# A nanobody against the helical face of HypA

A glutamate stood near the end of a helix in the target, offering a negative charge beside a patch of leucines. The target was the hydrogenase maturation factor HypA from Methanobrevibacter, and the binder was a nanobody of 125 residues.

Target sequence: MHSSTVVQSILNVALETAEEYDANKVTEINVEIGKLNWITTDKLKYIFSVLSKDTLAENAELIVNEADAKIKCYNCNYIGLIDNINKEIIPMVLCPKCGSHRVNVLKGYDLNIGNITIEK

Starting nanobody: QVQLVETGGGLVQTGGSLRLSCKASGRLRLVRAMGWFRQAPGKERDFVAKINLKDGDTTYADSVKGRFTISRDNASNMVYLLMNNLKPEDTAVYYCAASYNSNSVGNFAFAFAYWGQGTQVTVSS

This is the structural model for those sequences.
Amino acid sequence: MHSSTVVQSILNVALETAEEYDANKVTEINVEIGKLNWITTDKLKYIFSVLSKDTLAENAELIVNEADAKIKCYNCNYIGLIDNINKEIIPMVLCPKCGSHRVNVLKGYDLNIGNITIEK
Amino acid sequence: QVQLVETGGGLVQTGGSLRLSCKASGRLRLVRAMGWFRQAPGKERDFVAKINLKDGDTTYADSVKGRFTISRDNASNMVYLLMNNLKPEDTAVYYCAASYNSNSVGNFAFAFAYWGQGTQVTVSS
């Protein structure tokens, strides 16, 4: 999924919310992004600043919270969080206990839109 | 929340003209631009033209400059595409689209939130 497509979706949700409540401005958008998501926080904010220009969400503060990733290891049966992401393009996900690549990612890729703050 | 309905497509000879119409309805307060895209068989949707609904500024793809004219009627929420000097290469399904964005980044399909069903334009040799 292309980074601009994701950010445009965030913007559309915010603007549709603003329309639903007859708002005159969007001031803040909270998003939660999994640590394994391919979009970095800086890239998300930069693209948002570009796409939001000339909209009611222009200059809205995009607050990005990173959510922990969780895995299940099939080599050592570890289930738990990971905090070390090795790859800049496609993260290499390894078990933090045994180093095996035979893991299932239970959580860590999602991007979720939280609260949207508007000004009437 | 926004509905777009295209009309005016059809079959026309090379060198001919058509005018496409797009009627927008629904919640339009935050819509900043409307435009036209086209999709030929086996190809991606290509930008054709866009009009900024606030200031009336227009943007055209290089392939249609001087031949196509986008215009609007604010009272009726209509946007038009006048296509002159049509060529076989203009054969495509033409889509009306609406965007919350009016800036130049919004010339890409991803920047448009709402789309019509499309109308076929066929230009014969």

Every structure and every effect on binding described here came from computation, not experiment. Residues are numbered sequentially along each chain, without an antibody numbering scheme. Each variant was compared with the template, meaning the best design up to that point.

At the start, the binder's CDR1 loop lay against that glutamate, E19, and the target's nearby L15 and L56. CDR3 followed the same helix from S4 to E16 and also reached the target's L51.

## CDR3 and the long helix

Binding with Y100Q was predicted to worsen. The binder's Y100, in CDR3, had rested against N12 and L15 on the target helix, whereas the glutamine variant could not be placed with confidence. A tyrosine ring offers a broad, flat surface to a leucine, and a smaller, flexible amide probably could not replace it.

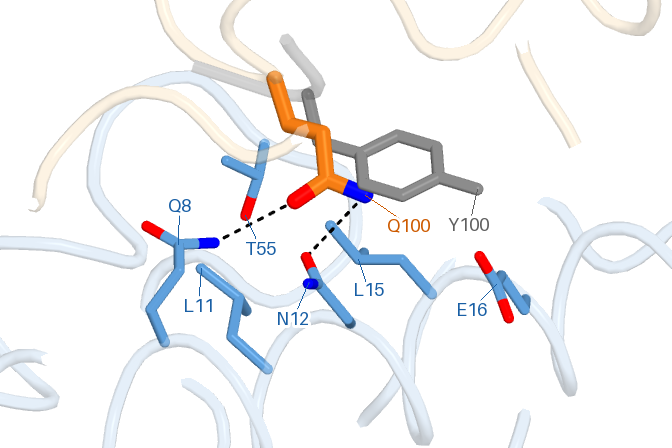
Y100Q, with the old side chain in gray, the new one in orange, and target residues Q8, L11, N12, L15, E16 and T55 in blue. Dashes in these pictures mark polar contacts in a single prediction; the text counts only contacts that most of the models share.

On the matter of F112Y, predicted binding improved. This CDR3 position made no consistent contact with the target either before or after it gained a hydroxyl group, so the contacts did not explain the gain. Y112 was carried into the template.

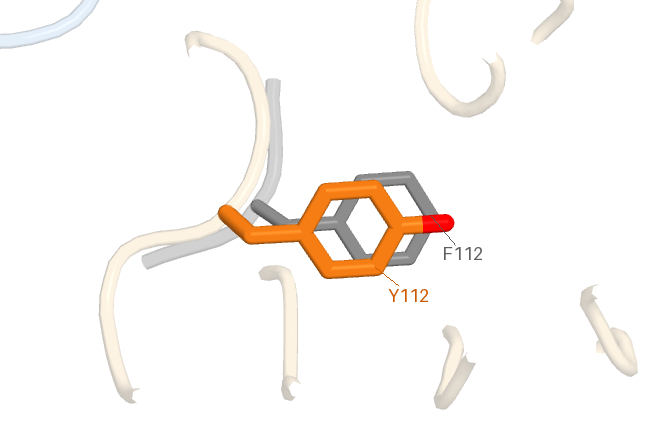
F112Y, with no target residue near enough to be drawn.

With Y100R, the binder was expected to bind the target far less avidly. In the updated template, Y100 lay against the target's E16 as well as N12 and L15. Arginine might have paired with that glutamate, but no reliable binding pose emerged. Together with the glutamine result, this suggested that the site suited an aromatic ring better than a flexible polar chain, charged or neutral.

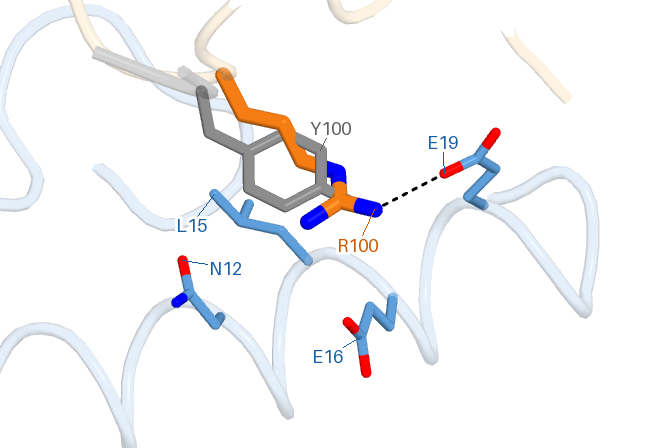
Y100R beside target residues N12, L15, E16 and E19.

## Around the target's D54 and Q8

Introducing S102K into the binder lowered its predicted affinity for the target. S102 in CDR3 had only grazed D54, in a target loop. The lysine lay against D54 but formed no salt bridge, so it may have paid the cost of confining a long, charged chain for little return. The template kept serine.

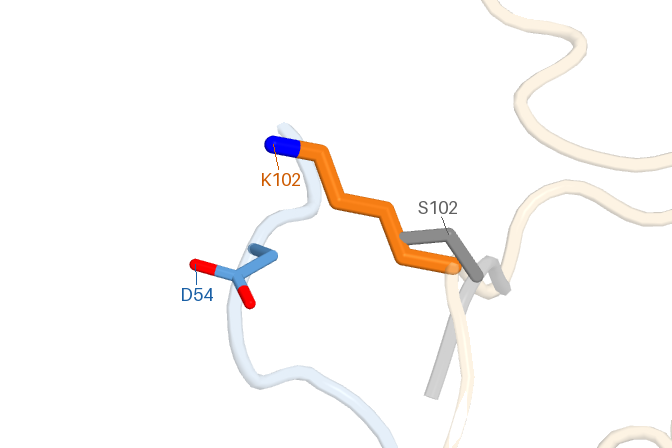
S102K beside the target's D54.

With R32Q, the binder appeared in the model to bind the target more tightly. R32 in CDR1 had made only marginal contact with the target's D54, while the shorter, neutral glutamine formed a hydrogen bond to its backbone. That bond plausibly accounted for the gain, and Q32 joined the template. As at position 102, a positive charge near this aspartate had been no guarantee of an ion pair.

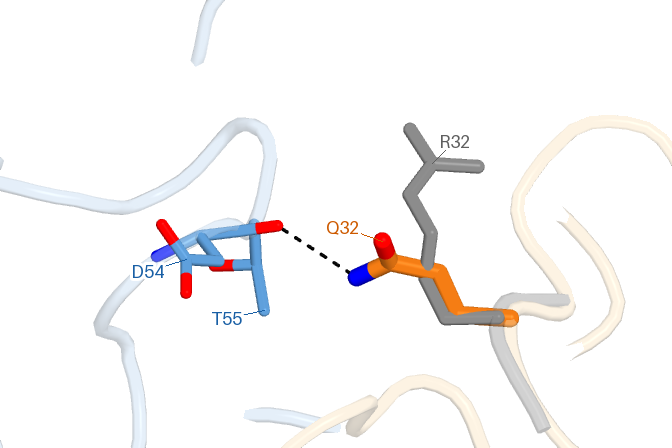
R32Q with target residues D54 and T55.

Bearing the A111V substitution, the binder was computed to bind the target more strongly. Alanine and valine alike merely brushed the target's Q8, leaving no clear explanation in the contacts. A branched side chain might have steadied CDR3, though that was conjecture. V111 was retained alongside Y112 and Q32.

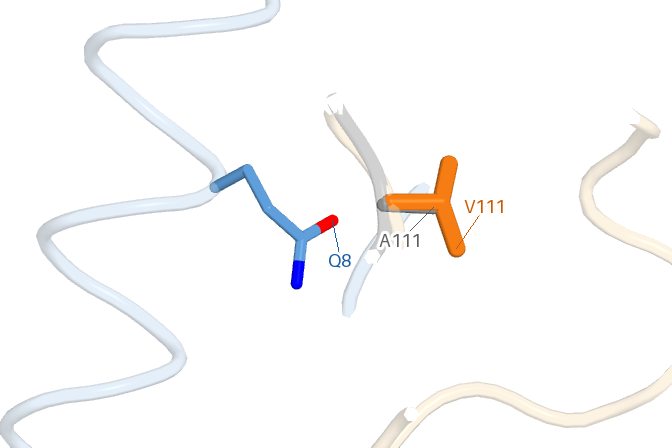
A111V beside the target's Q8.

## The patches around L15 and L51

Binding with L30W was predicted to weaken. L30 in CDR1 had nestled against the target's L15, E19 and L56. Tryptophan kept E19 and L56, reached N24, and made hydrogen bonds to E19 through its own backbone and to the backbone of A23, but it gave up L15.

The binder's L28 and R29 also gained hydrogen bonds, yet R29 lost its salt bridge to the target's E19, and the binder's framework residue Q1 lost contact with the target's E16. The bulky ring seemed to have shifted the loop into a less favorable arrangement, and the template kept leucine.

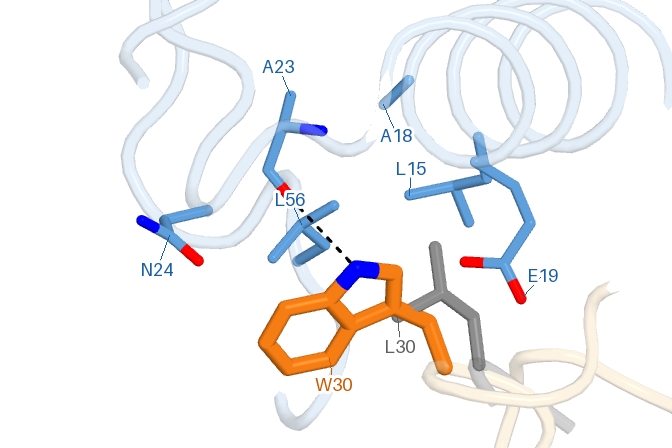
L30W among target residues L15, A18, E19, A23, N24 and L56.

On the matter of F110S, predicted binding suffered greatly. F110 in CDR3 had spanned the target's M1, S4, T5, Q8 and L51, bridging the start of the long helix and a second helix. With serine, the complex had no dependable pose. The tiny polar side chain presumably left uncovered the surface that the ring had buried.

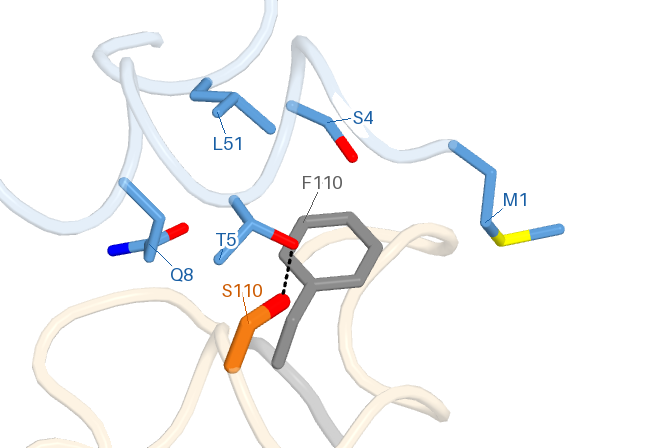
F110S with target residues M1, S4, T5, Q8 and L51.

With L30N, the binder was expected to bind the target much less avidly. Asparagine, similar to leucine in size but polar, hydrogen-bonded to the target's E19 and still touched L56, but no longer met L15. Elsewhere, the binder's R27 gained a salt bridge to D22, and Y100 and Y114 gained contact with E19 and E16 respectively, while Y100 lost N12 and Q1 lost E16.

Both replacements for L30 had thus surrendered the target's L15 and added polar bonds. The likely lesson was that a well-fitted aliphatic contact was worth more here than those bonds.

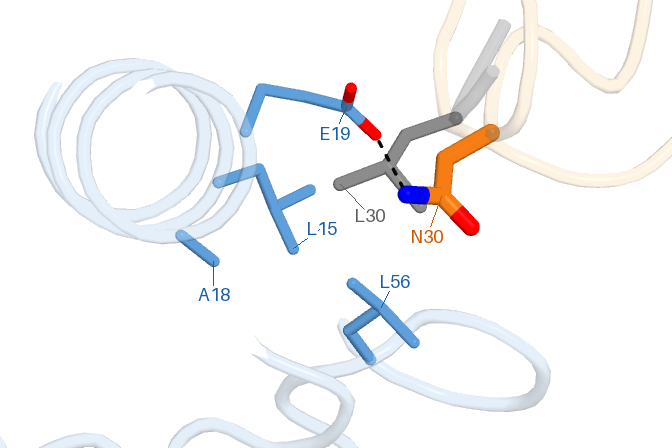
L30N among target residues L15, A18, E19 and L56.

Introducing F110N into the binder sharply lowered its predicted affinity. Asparagine lay against the target's T5 and hydrogen-bonded to it, but the ring's contacts with M1, S4, Q8 and L51 were gone. The neighboring V111 settled against Q8, and the binder's Q1 lost its packing with E16. As with serine, a small polar group apparently could not substitute for a broad hydrophobic surface.

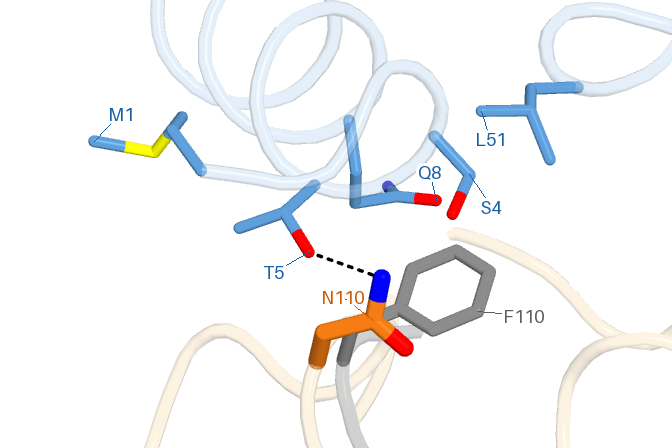
F110N with target residues M1, S4, T5, Q8 and L51.

## CDR1 and the target's E19

With R29N, the binder appeared in the model to bind the target far less tightly. R29 had formed a salt bridge with the target's E19 and a hydrogen bond to the backbone of A23. Asparagine kept contact with E19 through a neutral hydrogen bond but did not reach A23, and the binder's Q1 came away from E16. Both the charge and the length of arginine probably mattered.

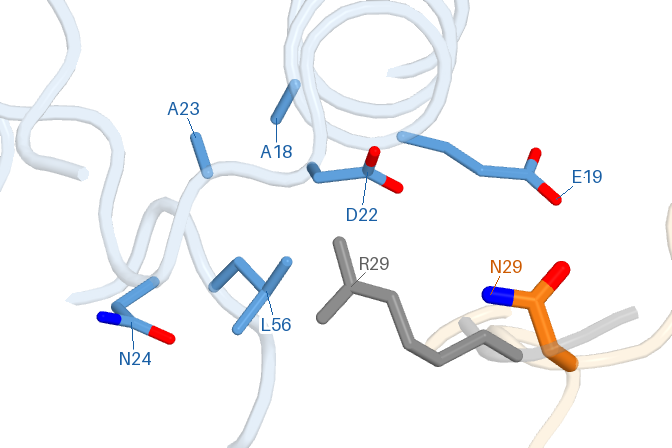
R29N near target residues A18, E19, D22, A23, N24 and L56.

Bearing the R29P substitution, the binder was computed to bind the target far less strongly, and its position on the target became uncertain. Like asparagine, proline lacked the charge and reach to engage E19 and A23 as arginine had. Its ring may also have constrained the CDR1 backbone unfavorably.

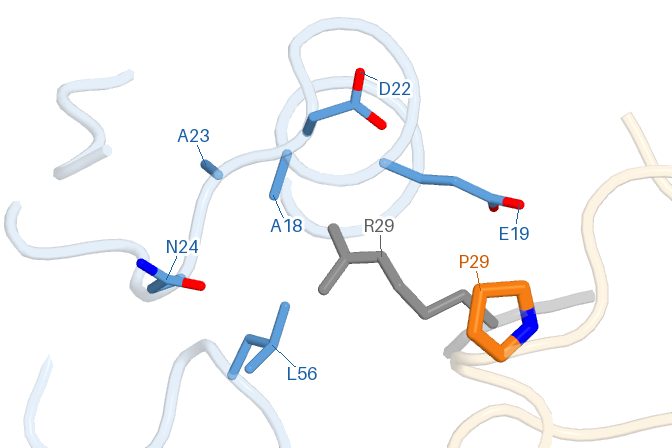
R29P near target residues A18, E19, D22, A23, N24 and L56.

Binding with R27Y was predicted to worsen markedly. R27 had lain along the target's E19 and hydrogen-bonded to its backbone. Tyrosine preserved the packing but not the bond, and farther away the binder's Q1 lost E16 and F110 lost L51. With the target's E19, E20 and D22 all nearby, removing a positive charge may have added to the cost.

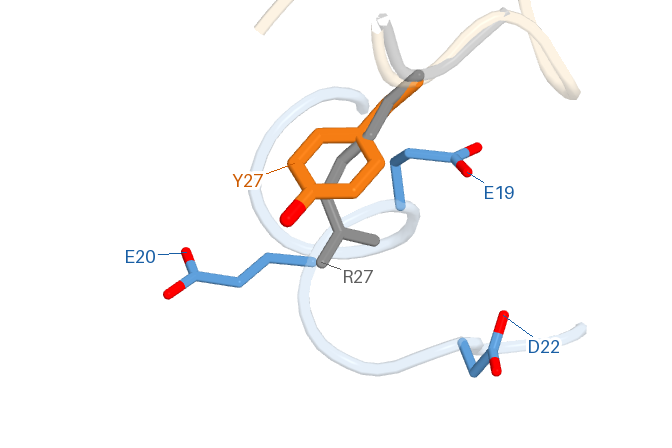
R27Y beside target residues E19, E20 and D22.

On the matter of L28H, predicted binding declined. L28 had no lasting contact with the target, and histidine only skimmed E19. The binder's R29 gained a backbone hydrogen bond to E19, L30 met A18 and A113 met N12, but F110 parted from L51. A small shift of the binder may have been responsible, although these mixed changes did not settle the cause. Leucine stayed in the template.

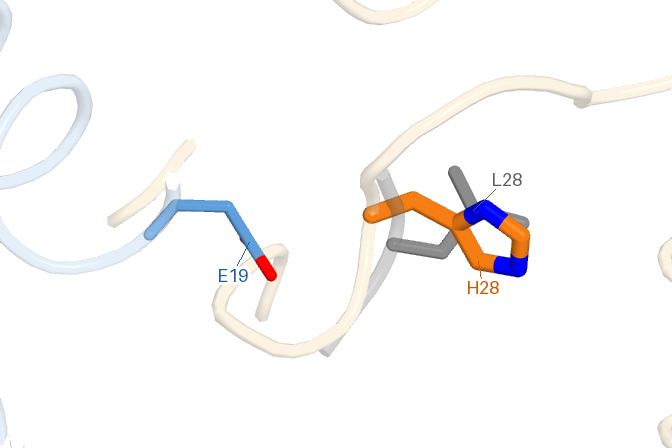
L28H beside the target's E19.

## CDR3 between Q8 and L51

With N101Y, the binder was expected to bind the target far less avidly. N101 had linked the target's helices by hydrogen bonding to Q8 and to the backbone of L51. The tyrosine variant yielded no trustworthy pose. Its ring was probably too large for the space and unable to reproduce the bonding geometry of the compact amide.

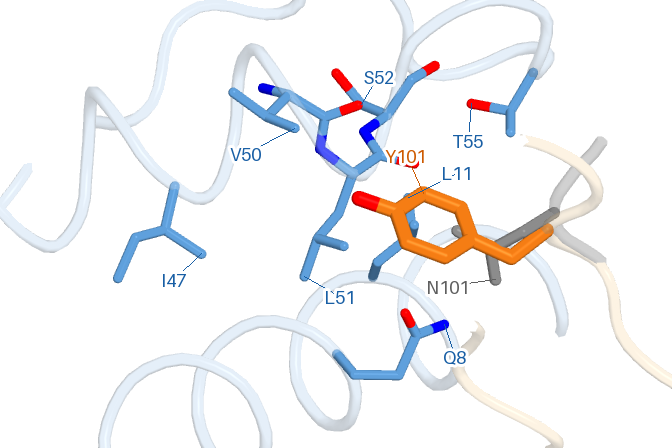
N101Y laid onto the template's pose, with target residues Q8, L11, I47, V50, L51, S52 and T55.

## The interface as a whole

The best design carried R32Q/A111V/F112Y and was predicted to bind far better than the starting nanobody, with moderate confidence in the modelled interface. Of these edits, only R32Q formed a clear new bond to the target.

Final nanobody: QVQLVETGGGLVQTGGSLRLSCKASGRLRLVQAMGWFRQAPGKERDFVAKINLKDGDTTYADSVKGRFTISRDNASNMVYLLMNNLKPEDTAVYYCAASYNSNSVGNFAFVYAYWGQGTQVTVSS

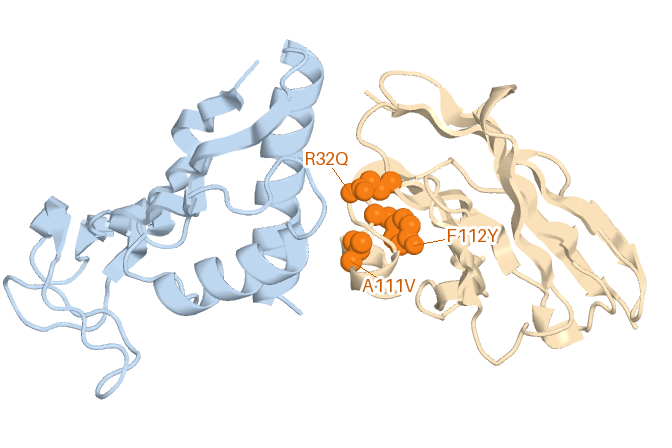
The final complex, with the target in pale blue, the binder in pale orange, and side chains that differ from the start as orange spheres.

For this target, the predictions favored a binder with aromatic rings at 100 and 110, covering the target's L15 region and the surface from M1 to L51, and a leucine at 30 against L15 and L56. They favored arginines at 27 and 29 around the target's E19, a compact asparagine at 101 between Q8 and L51, and glutamine at 32 for the backbone of D54. Valine at 111, tyrosine at 112 and leucine at 28 were also preferred, despite little direct contact.

The predictions argued against trading the hydrophobic anchors for polar side chains, putting large rings at 30 or 101, giving up the arginines beside E19, or placing a positive charge near D54 merely because it was acidic.